# Reading a nanobody interface on a TetR family regulator

The nanobody covers a mostly helical surface, edged by a loop, on a TetR family transcriptional regulator from Actinomycetes. The patch mixes charged side chains with polar and hydrophobic ones. All structures and outcomes here are computed rather than measured, and real binding may differ.

Target sequence: MSTGSASERRSQEERRGEAERRLLEAAAEAVAEFGPSQLTLATVGERAGYSRGLVTHHFGSKGAMMERLVGTVSEQFRDEILGKTGSGSAIEALRGFLDIYFTVVADLPPINRARLVLWADAVATPSERRAIVLASDREFREELTERITRGQRAGEFATEVDPRGLAITVVGVLRGIALQSMLDPELDLAAARRELEQMLFARLAPQHISDPHKEGQHR

Starting nanobody: QVQLQESGGGLVQAGGSLRLSCTTSGRTDDIVTMSWFRQAPGEEREFVGAILLSSDITYYADSVKGRFTISRDNAKNTFYLQMNSLKTEDTAVYYCAASDSYSPRKPKYFNYWGQGTQVTVSS

Folding the sequences together gives this model.
């Protein structure tokens, strides 16, 4: 290999990255449209403009491609939600989290539709992908749990709240809203967001914890 | 009814800066998103950037990211677009817009629009 081919090596890396991006976009579109059961390396290749042989060379199998797809959609979702909300007070971070989540749901690009379809598939059908979806779900809940816990330590959120239990609840509500939105394009997302915020911050308000009756577990 | 009025447009040389202002008035209780769009002659309106009013989180089109900054002053009911390192391709009529939906990038989801302000970037 010529050492004077740094420009050529960069070009090869760009072509590999472009091919993978196109293939995963095609896979996401196909999952969003038809579900994962009808997906094949050939159909992904046709949609992306590549031969089945090149797709097989790149991923090895449908299973490996699907695992990469689940990882990719999960990472992009996490980066979108968490990449803009990590600073400021705990209250500001949580508002930002909700704002971005509802923006993602309102736009619902194919990759985020695919994420929701793959989640439902993991629930409905035991598969090797279930472990990957589960790990992704746990990671997302852990991030939200940490944000709630941070707010408690900073004195912004009520200390009687169970951060893990609330994270489970919030993720459940958000996913349910997203799934409703996939079926009903006229769903009033702004109203849902407002009601969720009111319920959530009413629960997190520090004055909520002053009731002496709620000390029962220490007695 | 929400009313929006832009100001601050003008002629500037490439590499220069301008700050656009958008003053809001009227009933704004239901507004969740404020955005800037632009339209060059013969083209459709193009997303420039947005701010979500609950969190002040901002979004930018890739073509302006790093050069343009959105901010607001709640005391003045004013929403700003600071444009730095301007290029000739930034020449357009700039519109501010307000929406009661969480779709910040698509013009069809915006209920209220300003009249527009011309920005011209000369080489």
């Amino acid at each position: 290999m010529s050492t004077g081919s740094a420009s050529e090596r960069r070009s090869q890396e760009e072509r590999r990255g472009e091919a993978e991006r196109r293939l995963l976009e095609a896979a996401a579109e196909a999952v969003a449209e038809f579900g994962p059961s009808q997906l094949t390396l050939a159909t992904v290749g046709e949609r992306a403009g590549y031969s089945r042989g090149l797709v097989t060379h790149h991923f090895g199998s449908k299973g490996a491609m699907m695992e990469r797809l689940v990882g990719t959609v999960s990472e992009q979702f996490r980066d979108e939600i968490l990449g803009k909300t990590g600073s400021g007070s705990a209250i500001e971070a949580l508002r930002g989290f909700l704002d971005i989540y509802f923006t993602v749901v309102a736009d619902l690009p194919p990759i985020n539709r695919a994420r929701l379809v793959l989640w439902a598939d993991a629930v409905a059908t035991p598969s090797e992908r279930r472990a990957i979806v589960l790990a992704s779900d746990r990671e997302f809940r852990e991030e939200l749990t940490e944000r709630i816990t941070r707010g408690q330590r900073a004195g912004e959120f009520a200390t009687e709240v169970d951060p893990r239990g609330l994270a489970i609840t919030v993720v459940g509500v958000l996913r349910g809203i997203a799934l409703q939105s996939m079926l009903d394009p006229e769903l009033d997302l702004a109203a849902a967001r407002r009601e969720l915020e009111q319920m959530l911050f009413a629960r997190l308000a520090p004055q909520h914890i002053s009731d002496p009756h709620k000390e029962g577990q220490h007695r | 009814q929400v009313q929006l009025q832009e100001s601050g447009g003008g002629l500037v040389q490439a590499g220069g800066s301008l700050r656009l202002s958008c003053t809001t008035s009227g009933r704004t209780d239901d507004i969740v998103t404020m955005s800037w769009f632009r339209q060059a002659p013969g083209e459709e309106r193009e997303f420039v950037g947005a701010i979500l009013l609950s969190s002040d989180i901002t979004y930018y089109a890739d073509s302006v990211k790093g050069r343009f900054t959105i901010s607001r002053d709640n005391a003045k009911n004013t929403f700003y677009l600071q444009m730095n390192s301007l290029k000739t391709e930034d020449t357009a009529v700039y519109y501010c817009a307000a929406s009661d939906s969480y779709s910040p990038r698509k013009p069809k989801y915006f209920n209220y629009w300003g009249q527009g302000t011309q920005v011209t970037v000369s080489s």

Numbering runs sequentially along each chain, without an antibody scheme. The binder's CDR2 loop meets target K84, G96, D99, I100, T103 and R193, while CDR3 meets target D99, F102, T103, D107, A190 and R193. Every change is in the binder, and each mutant is compared with the baseline, the best design so far.

## 1. I57S

Binder I57, in CDR2, rests against target K84, G96 and I100. With I57S, the binder is predicted to end up binding far worse. No reliable bound arrangement emerges, probably because serine is too small and polar to cover this nonpolar surface.

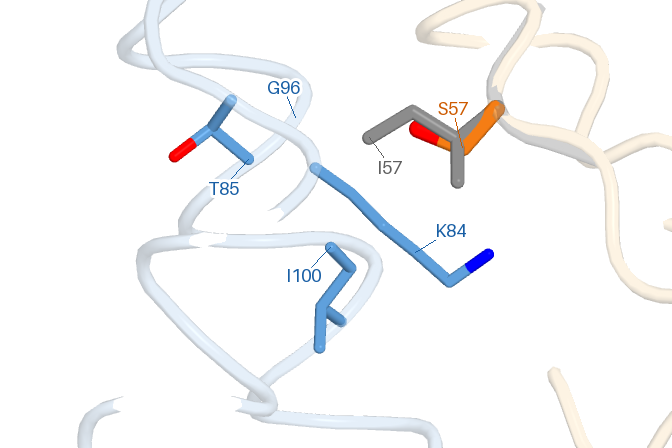
I57S overlaid on the baseline pose, with the old side chain gray, the new one orange and target K84, G96 and I100 blue. The close-ups each come from a single predicted structure, whose polar contacts are dashed; a bond that most other predictions lack is treated as absent in the text.

## 2. I57M

Methionine replaces the same isoleucine against target K84, G96 and I100. The binder bearing I57M is expected to stick far less well than the baseline, and its placement is uncertain. Hydrophobicity alone seems insufficient: a long, flexible chain may not reproduce isoleucine's compact, branched fit.

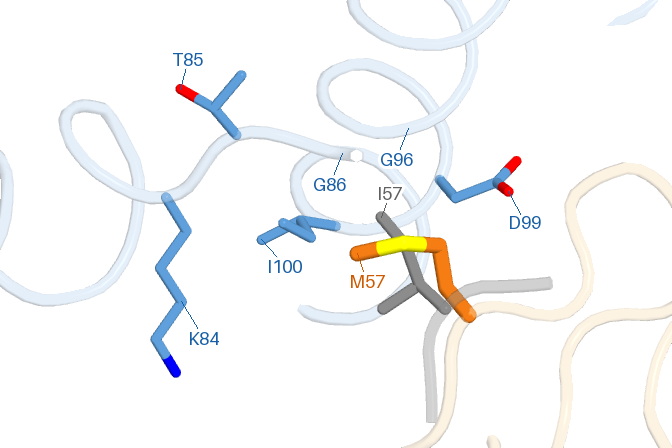
I57M beside target K84, G96, D99 and I100.

## 3. S55I

Binder S55, in CDR2, lies against target D99 and hydrogen-bonds to it through both side chain and backbone. Where S55I is made, predicted affinity falls steeply. The new contacts are unclear, but isoleucine lacks a hydroxyl and likely crowds the carboxylate.

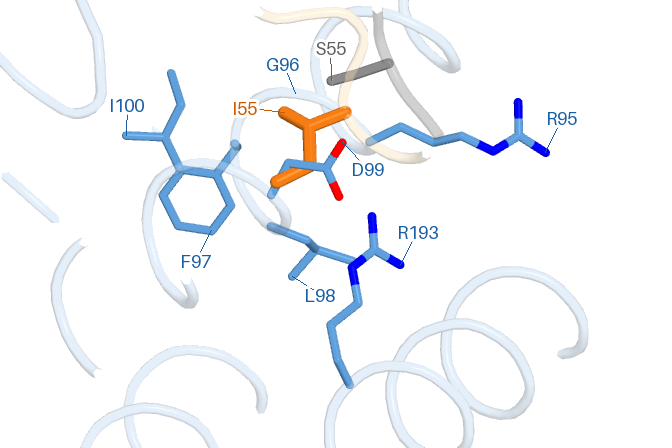
S55I overlaid on the baseline pose near target R95, G96 and D99.

## 4. I57T

Threonine keeps the branching of binder I57, which touches target K84, G96 and I100. As for this change, modelled binding ends up far worse, with no dependable pose. Together, the substitutions suggest that this spot needs isoleucine's size, shape and nonpolar character at once.

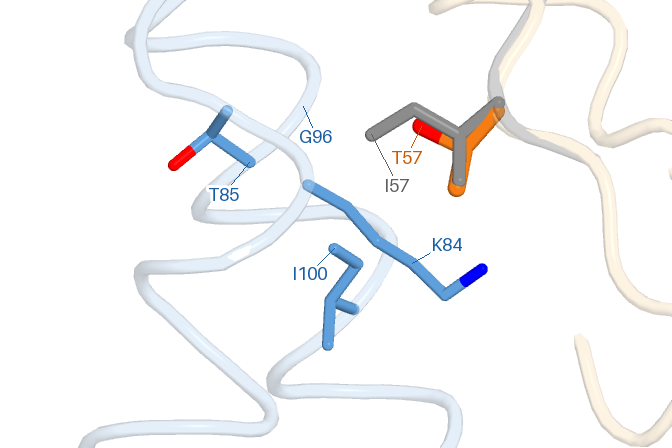
I57T overlaid on the baseline pose beside target K84, G96 and I100.

## 5. S55E

Glutamate replaces binder S55, a hydrogen-bond partner of target D99. This mutant is predicted to hold the target far more weakly than the baseline and cannot be placed with confidence. A larger, negatively charged side chain would plausibly repel the aspartate.

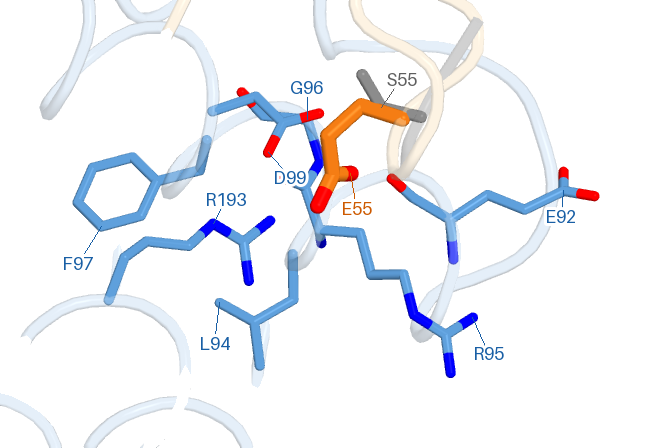
S55E overlaid on the baseline pose near target R95, D99 and R193.

## 6. R105H

Binder R105, in CDR3, forms a salt bridge with target D107. Where R105H is made, computed affinity drops, and the bound geometry is uncertain. Histidine is shorter and mostly uncharged at neutral pH, so it probably cannot sustain the bridge.

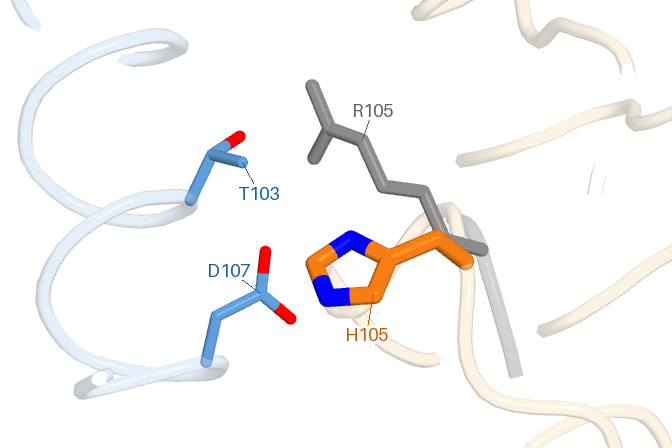
R105H beside target T103 and D107.

## 7. L52I

Binder L52, in CDR2, leans on target D99. With L52I, the binder ends up with better predicted binding, and this mutant becomes the baseline. Isoleucine touches the same residue, so the contacts do not explain the gain. Branching nearer the backbone may subtly improve the loop's fit.

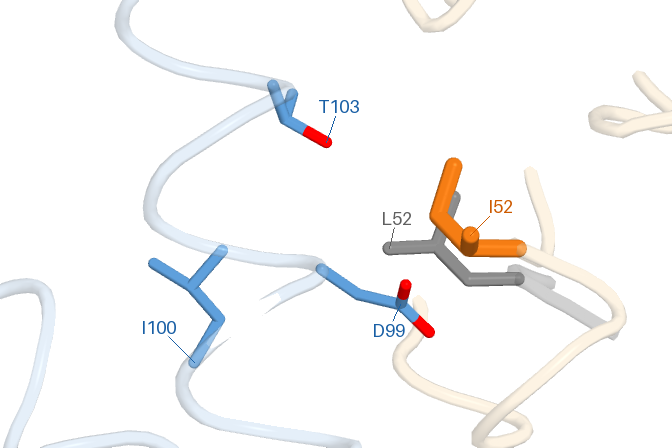
L52I beside target D99, I100 and T103.

## 8. Y102V

Binder Y102, in CDR3, sits among target D99, F102, A190 and R193. The binder bearing Y102V is expected to stick far worse than the baseline. No trustworthy pose results, and valine is probably too short to span the surface that the ring covers.

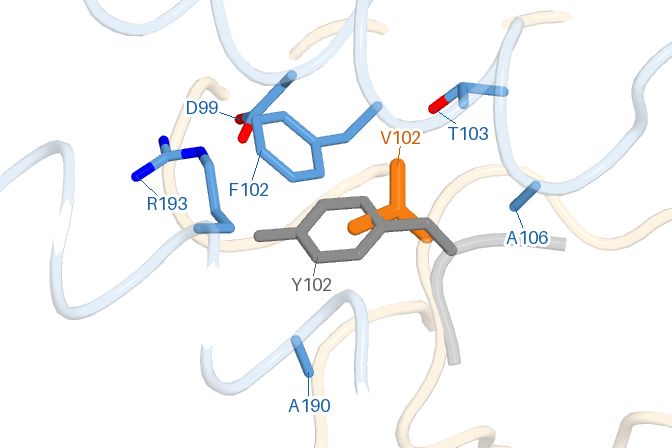
Y102V overlaid on the baseline pose among target D99, F102, A190 and R193.

## 9. D100M

Binder D100, in CDR3, only grazes target A190. Where D100M is made, modelled affinity declines. Methionine makes the same marginal contact, which leaves the loss unexplained. The aspartate may matter to the loop's own shape.

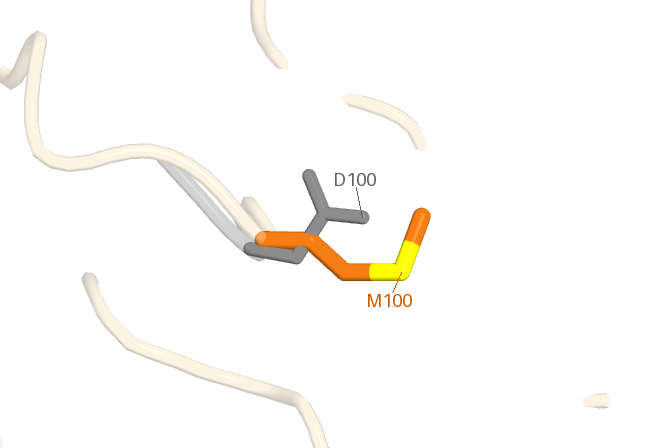
D100M, with no target residue close enough to be drawn.

## 10. S54W

Binder S54, in CDR2, hydrogen-bonds to target R193 in the starting design and to target D99 in the current baseline. As for S54W, predicted binding ends up far worse. The binder has no clear placement, perhaps because the bulky indole cannot fit where serine does.

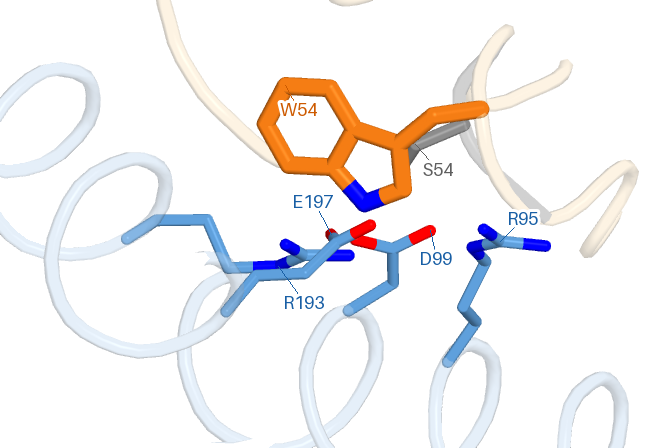
S54W overlaid on the baseline pose near target R95, D99 and R193.

## 11. R105G

Glycine removes the side chain that pairs binder R105 with target D107. This mutant is predicted to grip far less well than the baseline, and its contacts cannot be assigned reliably. As with histidine, losing the charge is a likely cause, and glycine may also loosen the loop.

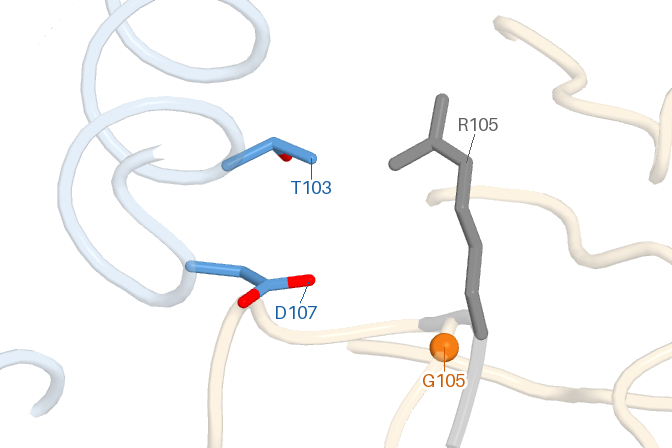
R105G beside target T103 and D107.

## 12. S54A

Alanine keeps binder position 54 small but removes the hydroxyl that bonds to target D99. With this change, computed affinity falls sharply, and no convincing pose remains. Since both a small and a large replacement fare badly, the serine's hydrogen bond itself probably matters.

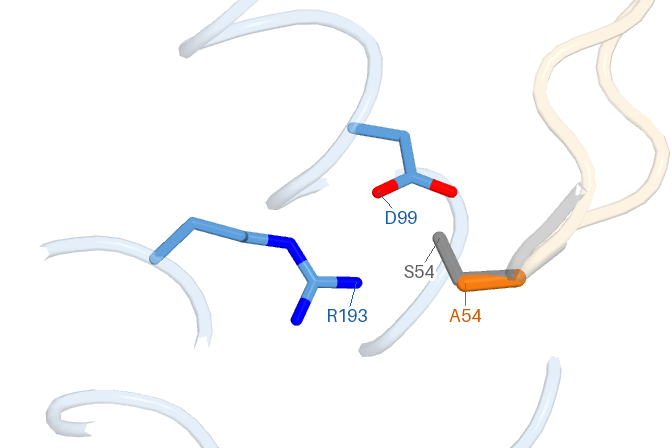
S54A overlaid on the baseline pose beside target D99 and R193.

## 13. Y102N

Asparagine replaces the binder ring that lies against target D99, F102, A190 and R193. With Y102N, the binder is expected to end up binding far worse, and its position is unresolved. Neither this polar side chain nor nonpolar valine substitutes for tyrosine, which suggests a need for its broad aromatic surface.

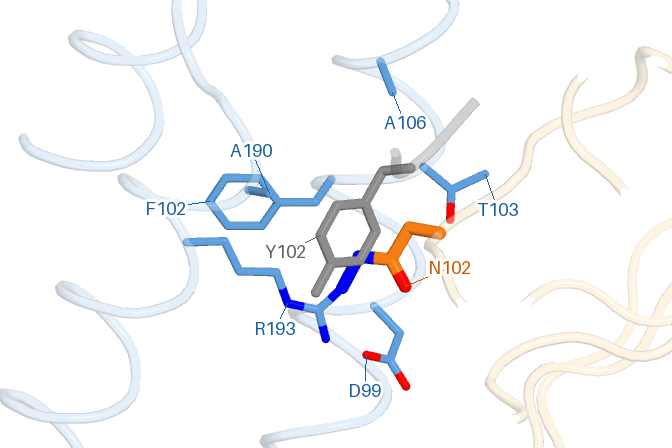
Y102N among target D99, F102, A190 and R193.

## 14. P104I

Binder P104, in CDR3, rests on target T103. The binder bearing P104I is predicted to stick better than the baseline, so the change is carried forward with L52I.

The new isoleucine makes a backbone hydrogen bond to target D107. Binder I52 and Y102 now touch target T103, and binder Y59 trades its packing there for a hydrogen bond. Binder S55 loses its backbone bond and packing with target D99 but keeps its side-chain bond. Proline has no backbone NH, so replacing it may supply a donor for the aspartate and let the interface resettle.

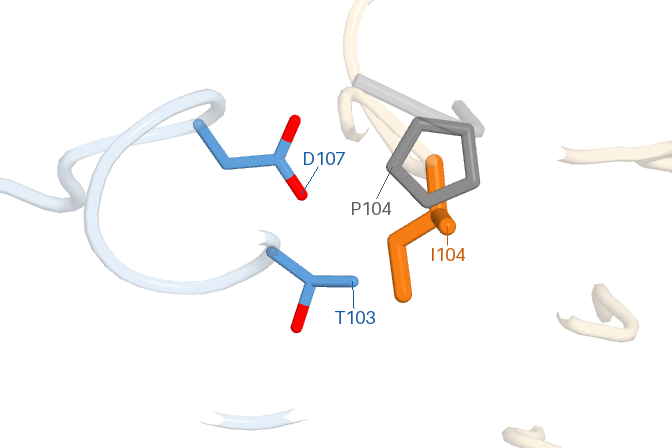
P104I beside target T103 and D107.

## 15. Y109K

Binder Y109, in CDR3, has no consistent contact with the target. Where Y109K is made, predicted affinity climbs, and the change joins the baseline. Lysine makes no lasting contact either, so direct interactions do not account for the gain. Its positive charge might complement the site's acidic residues from a distance.

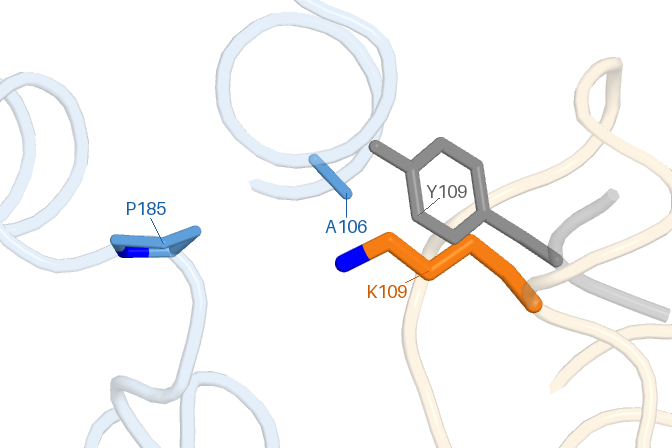
Y109K with target A106 and P185.

## 16. S103L

Binder S103, in CDR3, hydrogen-bonds to target D107. As for S103L, modelled binding ends up worse, so serine stays. Leucine instead rests on target A106, a nonpolar contact that apparently does not repay the lost bond.

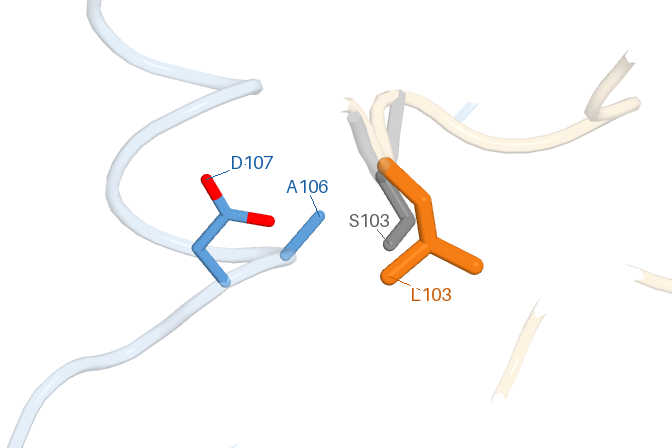
S103L beside target A106 and D107.

## 17. S55Y

Tyrosine replaces binder S55, which still hydrogen-bonds to target D99. The binder bearing S55Y is expected to stick far worse than the baseline.

The ring lies against target E92 and G96, and the bond to D99 is gone. Target T103 gains a contact with binder I104 but loses those with binder Y59 and Y102. As with isoleucine and glutamate, a larger residue seems unable to reproduce serine's short-range bond, even when it carries a hydroxyl.

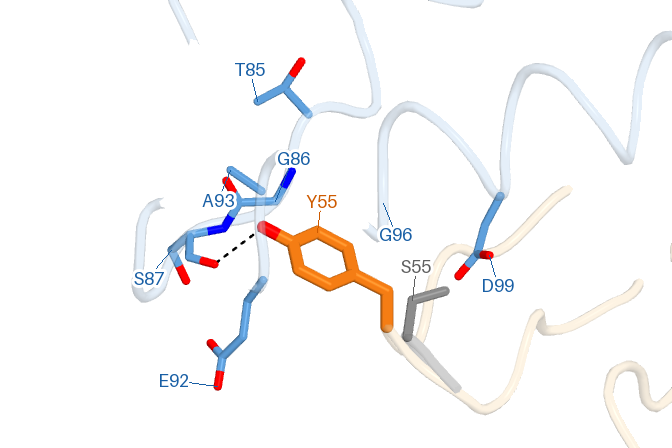
S55Y near target E92, G96 and D99.

## What this target wants from a binder

The best design carries L52I/P104I/Y109K. It is predicted to bind far better than the starting nanobody, with a confidently modelled interface.

Its sequence: QVQLQESGGGLVQAGGSLRLSCTTSGRTDDIVTMSWFRQAPGEEREFVGAIILSSDITYYADSVKGRFTISRDNAKNTFYLQMNSLKTEDTAVYYCAASDSYSIRKPKKFNYWGQGTQVTVSS

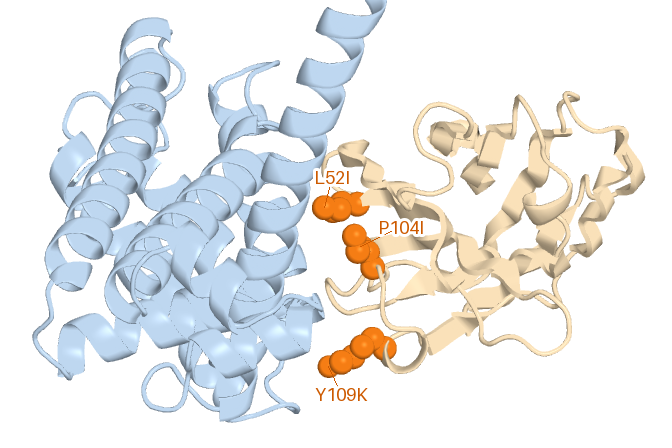
The whole final complex, with the target pale blue, the binder pale orange and the side chains that differ from the start as orange spheres.

The predictions favor hydrogen-bond donors around two target aspartates. Target D99 pairs with the small hydroxyls of binder S54 and S55. Target D107 pairs with binder S103, the backbone at binder position 104 and the positive charge of binder R105, and it also contacts binder K106.

Closely fitted packing supports these bonds. The predictions favor isoleucine at binder position 57, against target K84, G96 and I100, and tyrosine at binder position 102, across target D99, F102, T103, A190 and R193. They also prefer isoleucine at binder positions 52 and 104 and lysine at 109, although the contacts do not explain the gains at 52 and 109.

In the binder, they argue against enlarging the interface serines or removing their hydroxyls, shrinking Y102, reshaping I57, neutralizing R105 or putting methionine at 100. A new hydrophobic contact appears to be a poor trade when it costs a hydrogen bond to either target aspartate.